# Mutational analysis of a minibinder against a Haematospirillum phasin

An aromatic phenylalanine stood out among the alanine, valine, threonine and leucine residues of the helical binding site on the target, a phasin from Haematospirillum.

Target sequence: MFRSFDDVVSFNKANVDAFVQSGNRLAAGVEEIAKEVFGYTGKTLEVAVQGSKALASCKNPDDMARVQQQLARESWDKAVAQSSKLSEMGAIVARSALEPIQARYKSAVETMG

The starting design was a three-helix minibinder of 74 residues: SLEESFEEVIEILERKGSPEARRILKILLFYLRAIYRFYRIFEAIFGGGNEEVEKEEKMLERVMKKIEKVLKKD

Predicted structure:
Amino acid sequence: MFRSFDDVVSFNKANVDAFVQSGNRLAAGVEEIAKEVFGYTGKTLEVAVQGSKALASCKNPDDMARVQQQLARESWDKAVAQSSKLSEMGAIVARSALEPIQARYKSAVETMG
Amino acid sequence: SLEESFEEVIEILERKGSPEARRILKILLFYLRAIYRFYRIFEAIFGGGNEEVEKEEKMLERVMKKIEKVLKKD
């Protein structure tokens, strides 16, 4: 329950501040995810160049098939690992951004109670 | 460097001149174009000005042009 005009103003300011903090945390988290994706992309360019070099050195179809299978497996394993890492980062960012909102909800319940 | 490594592979594949070598170059060019488009989208979303992204983008442009030149000779 609000007791004065100053209490209403302070409550609204705290809510606005929490929303701003939530937005800042979300933006920072998205930037970190973007940096991770950019770094991963650079690693895939290195794999592409080494894979092309390995294929260029093959002498027969059996050798090409072996190299292709190895490259496909390594690329798949890296993609799965990257997907898992990005999912984890996304969950962390989501929790971080929601934290100030959840704190305001908790504060509001305590004020009512 | 990564650019030097690409240049070496391009020279090896150009020297071979086989249908298989040309197929590898075409696949590589396709992949590099996809990565280039990805970097352009990153710049559009994040407003550009990231020196590292711009450096990688320009490196990709140079490598892609070299592959295109090799493929155009036929």

All structures were modelled, and binding effects were predicted from those interfaces rather than measured. Residues below belong to the binder unless assigned to the target.

## 1. L13Q and F42W

With L13Q and F42W, computed binding went down relative to the starting design. L13 had rested against target A56, which glutamine only grazed. W42 kept target A34 and added target F38, so weaker packing at position 13 was a plausible but untested cause.

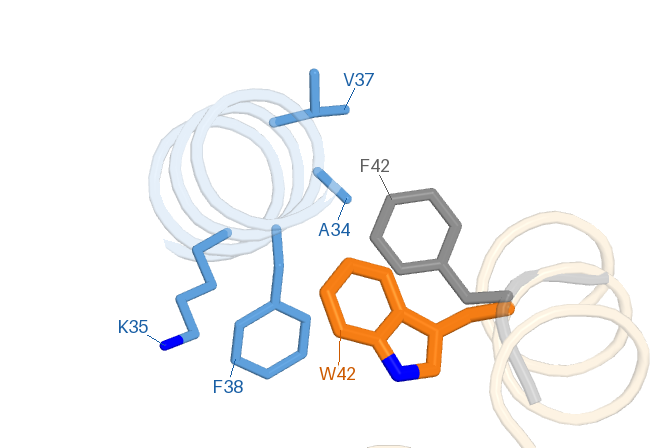
F42W near target A34, K35, V37 and F38, with the old side chain gray, the new one orange and target residues blue. In every panel, a dashed line is a polar contact in that particular model; some don't hold up in repeat predictions, and the text doesn't count them.

## 2. L2A, V9Y, L13S and F46M

Combining L2A, V9Y, L13S and F46M was predicted to destabilize the complex greatly. The original side chains had covered the site from target V30 to A56. The variant could not be placed reliably, although shortening both leucines probably removed useful nonpolar surface.

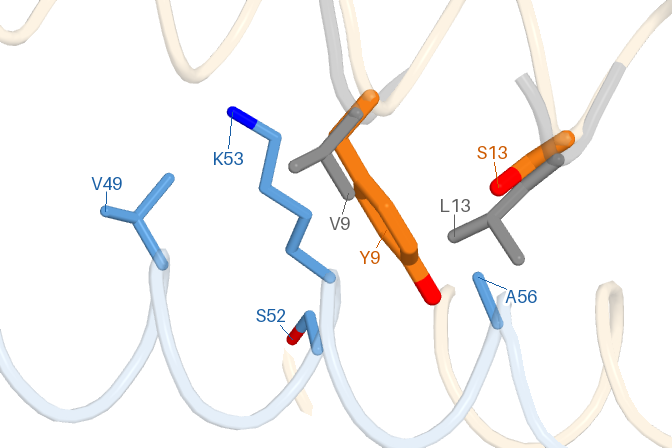
V9Y and L13S laid onto the earlier pose, near target V49, S52, K53 and A56.

## 3. V9W, K16L, L28N and Y31L

The predicted effect of V9W, K16L, L28N and Y31L was strongly negative. K16 had donated a hydrogen bond to the backbone of target A56, and Y31 had bonded to target T44. Leucine side chains can do neither, but without a dependable pose the cause remained uncertain.

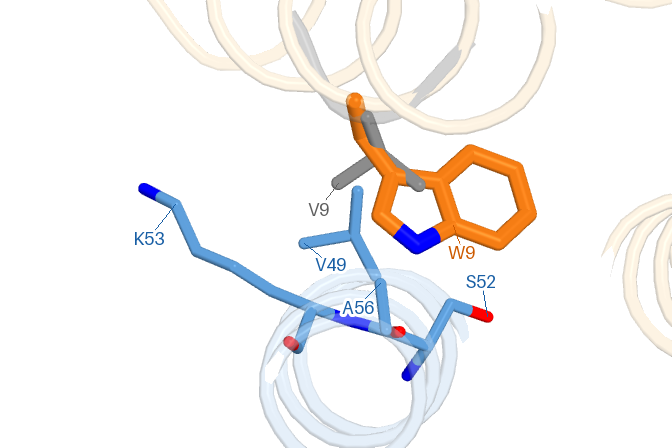
V9W superimposed on the earlier pose, beside target V49, S52, K53 and A56.

## 4. I27N and N50F

Predicted affinity increased with I27N and N50F, and this variant replaced the starting design as the current lead. Position 27 had no persistent target contact before or after. In the loop, F50 brushed target E31, whereas N50 had lacked a steady partner. So light a contact did not fully explain the gain.

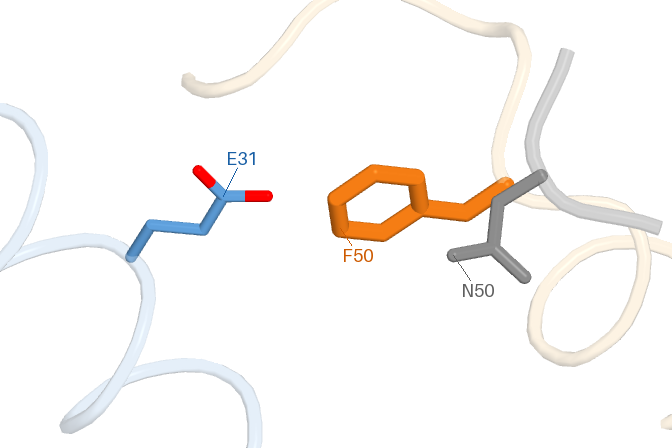
N50F beside target E31.

## 5. Y39L and F46A

Y39L with F46A left computed binding essentially unchanged, and the pair was not retained. L39 kept target T41 but lost target F38, while A46 gave up most of the packing on target V30 and A34. The hydrogen bond from Y31 also disappeared. New contacts may have compensated, as F42 reached target I33 and V37, and F50 reached target V30.

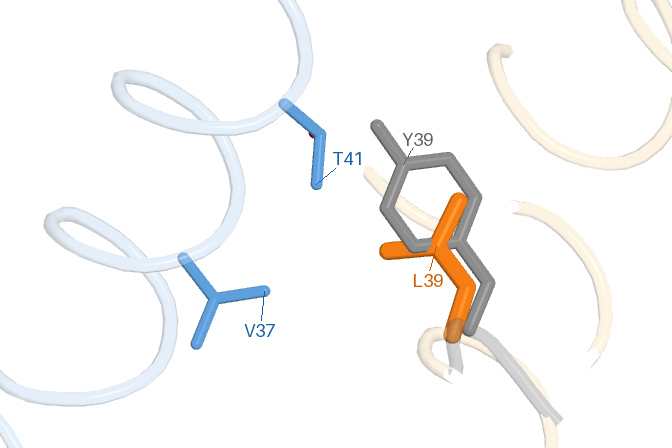
Y39L near target V37 and T41, with the old binder laid onto the new pose.

## 6. L32F and Y39R

L32F with Y39R was computed to be highly unfavorable. F32 pressed against target L45, which L32 had only skimmed, and R39 hydrogen-bonded to target T41 and the backbone of target F38. However, L2 and I35 lost target L45, and E52 lost target F38, suggesting that the new interactions displaced better ones.

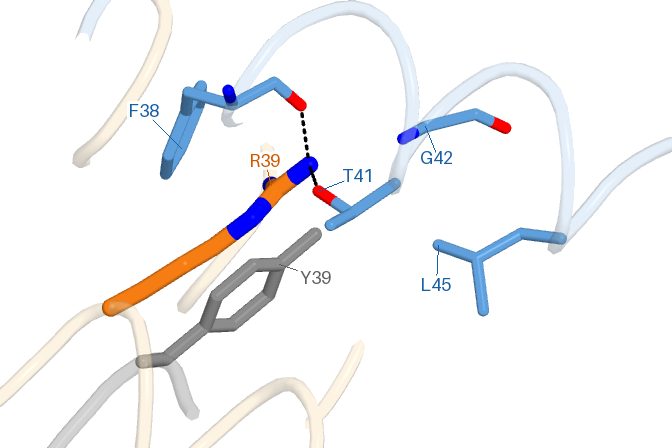
Y39R with target F38, T41, G42 and L45.

## 7. I24F and Y31F

Computed binding went down sharply with I24F and Y31F. Position 24 still met target S52 and L55, while F31 lay against target T44, L45 and A48 without the former hydrogen bond. Because variant 5 had lost that bond at no net cost, a poorly fitting ring at position 24 was also a credible explanation.

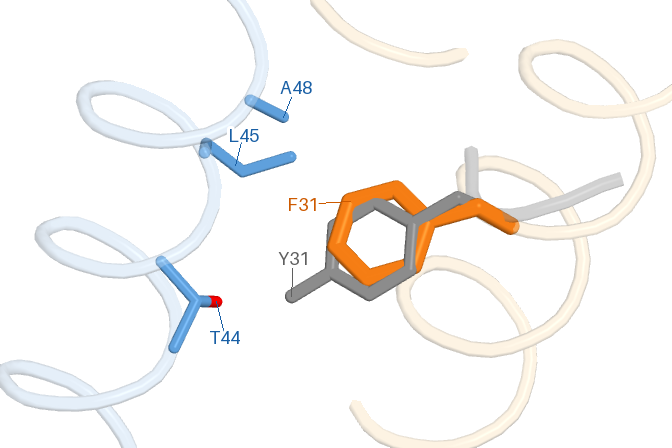
Y31F with target T44, L45 and A48.

## 8. L28P and L32N

L28P and L32N caused a large decrease in predicted affinity. The leucines had lain near target A48 and L45, respectively, and no trustworthy pose emerged without them. Proline lacks the amide hydrogen needed within a helix and may have distorted helix 2.

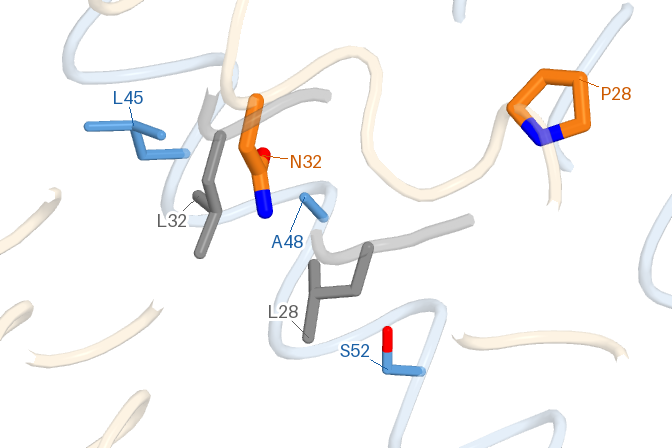
L28P and L32N laid onto the earlier pose, near target L45, A48 and S52.

## 9. V53I and E56K

The predicted effect of V53I and E56K was roughly neutral, so the current lead stood. I53 preserved the contact with target F38, whereas K56 lost it. F42 gained a contact with that ring, perhaps offsetting the loss.

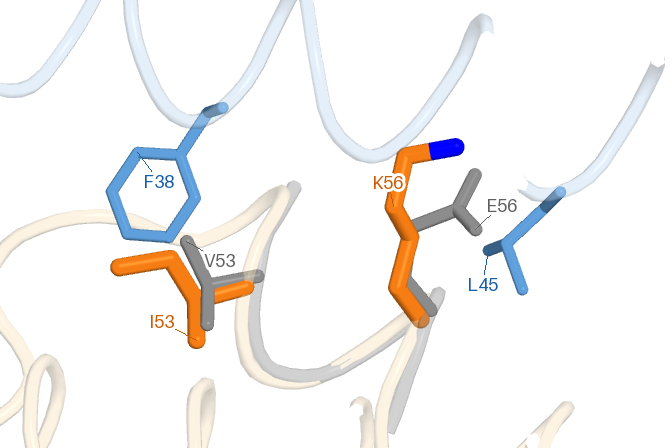
V53I and E56K with target F38 and L45.

## 10. K16E, I24V, F46H and V53M

Together, K16E, I24V, F46H and V53M were predicted to destabilize the complex severely. Glutamate could not replace lysine as a donor to the backbone of target A56, and H46 left the nonpolar patch at target V30 and A34. V24 and M53 kept their partners, making positions 16 and 46 the likelier causes.

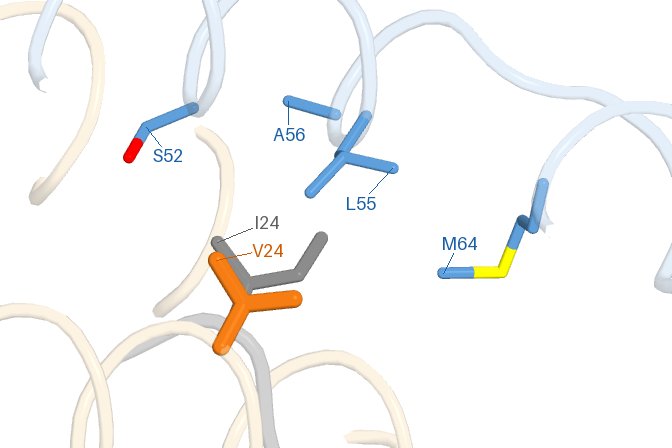
I24V with target S52, L55, A56 and M64.

## 11. F6H, K16Q, E20S and I24V

Predicted affinity decreased steeply with F6H, K16Q, E20S and I24V. In the current lead, F6 covered target L45 and V49, while the other residues engaged target S52, L55, A56 and M64. Smaller or more polar replacements may have loosened these contacts, but the variant's placement was uncertain.

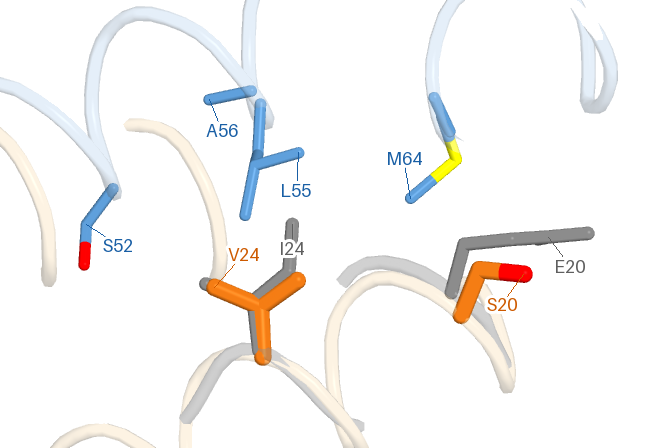
I24V and E20S superimposed on the earlier pose, near target S52, L55, A56 and M64.

## 12. S5A, V9L, Y39L and F50N

The combination of S5A, V9L, Y39L and F50N was computed to be very unfavorable. It altered residues facing target V49, S52, K53, F38 and T41, and reversed the loop mutation of variant 4. No reliable structure was available to apportion the loss.

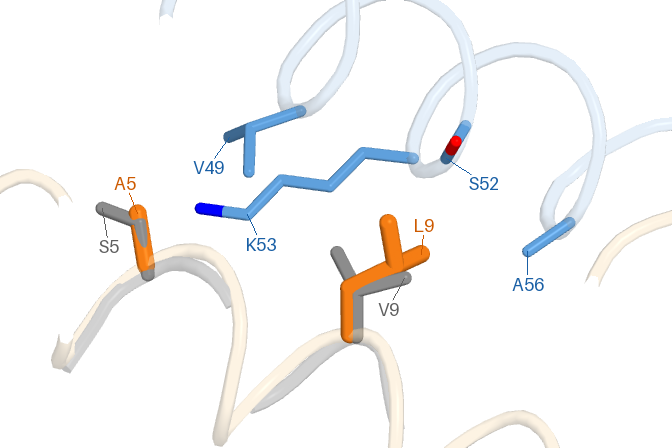
V9L and S5A laid onto the earlier pose, beside target V49, S52, K53 and A56.

## 13. L28Y and L32F

L28Y and L32F had a large negative predicted effect. L28 had sat against target A48, with L32 at the edge of target L45. Aromatic rings may have crowded this region, though the modelled pose was too uncertain to confirm it.

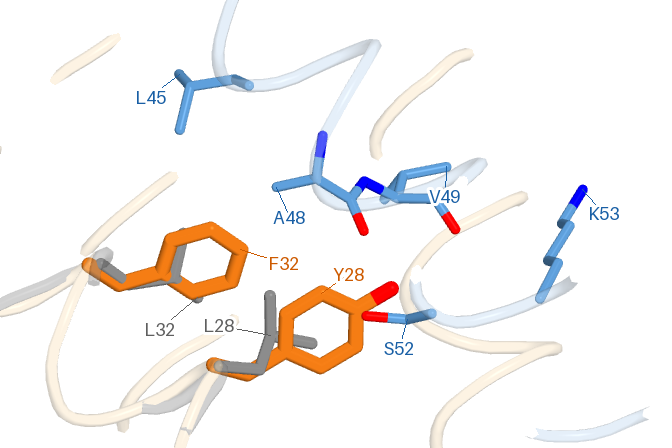
L28Y and L32F overlaid on the earlier pose, with target L45, A48, V49, S52 and K53.

## 14. I24E and L28V

With I24E and L28V, computed binding went down. E24 traded packing against target S52 and L55 for a hydrogen bond to that serine, and the shorter V28 lost target A48. The polar bond apparently did not repay the lost nonpolar contact.

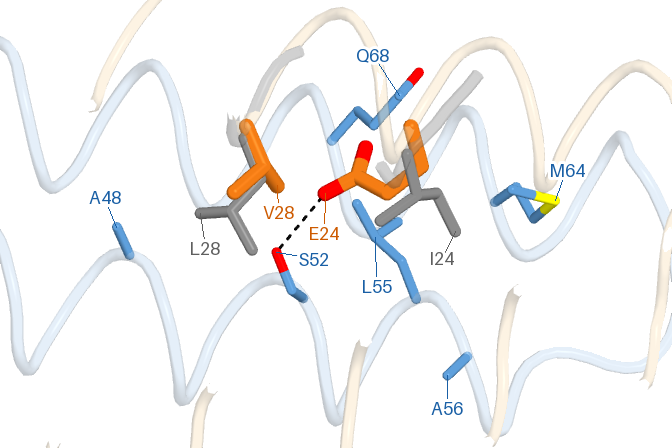
I24E and L28V with target A48, S52, L55, A56, M64 and Q68.

## 15. V53I and E56R

V53I with E56R was predicted to stabilize the complex, and this variant became the current lead. Both positions still touched target F38, but R56 also hydrogen-bonded to its backbone and reached target L45. Variant 9 differed only in having lysine here, which isolated the advantage of arginine, plausibly its longer reach and flat guanidinium group.

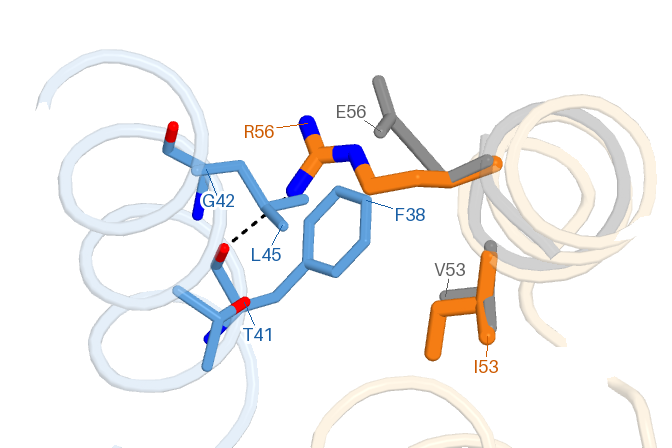
E56R and V53I with target F38, T41, G42 and L45.

## 16. V9L, R23F, Y39L and E52Y

Computed binding went up with V9L, R23F, Y39L and E52Y, and all were retained. F23 met target M64, whereas R23 had lacked a stable partner. Y52 kept target F38 and extended to target A34 and K35. L9 held target S52 and K53 but lost target V49, and L39 kept only its packing on target T41. The new aromatic contacts probably helped, although no variant isolated them.

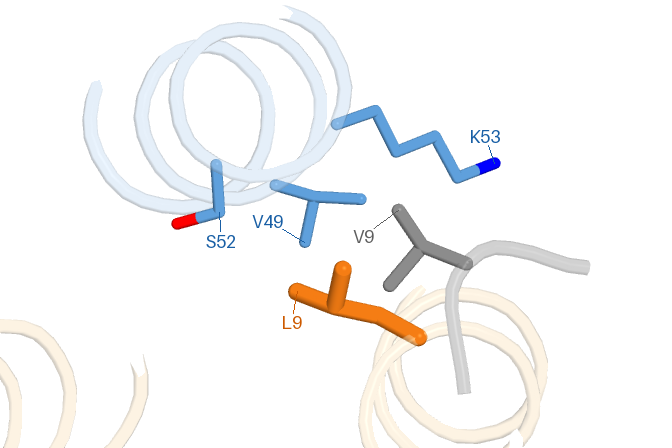
V9L with target V49, S52 and K53.

## The final design and the target's preferences

Variant 16 was the best overall, with a confidently modelled interface and far higher predicted affinity than the start. It carried V9L, R23F, I27N, Y39L, N50F, E52Y, V53I and E56R.

Final sequence: SLEESFEELIEILERKGSPEARFILKNLLFYLRAIYRFLRIFEAIFGGGFEYIEKREKMLERVMKKIEKVLKKD

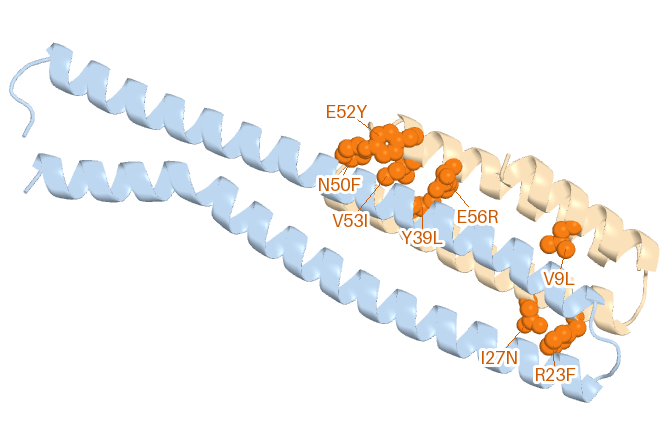
The final complex, with the target pale blue, the binder pale orange and side chains that differ from the start as orange spheres.

The predictions favored a long, largely hydrophobic binding face. Aromatic F42, F46, F50 and Y52 covered the stretch from target V30 to F38. Y31, I35, binder F38 and L39 occupied the middle, around target T41, T44 and L45. L2, F6 and L9 followed target L45 to K53, while F23 and I24 met target M64. The favored polar groups were donors to the target backbone, namely lysine at 16 and arginine, rather than lysine, at 56.

Although most evidence came from combined mutations, the predictions argued for keeping aliphatic residues at 13, 24, 28 and 32. They disfavored polar substitutions at those positions, aromatic rings at 24, 28 or 32, proline within helix 2, and hydrogen bonds gained at the expense of existing packing.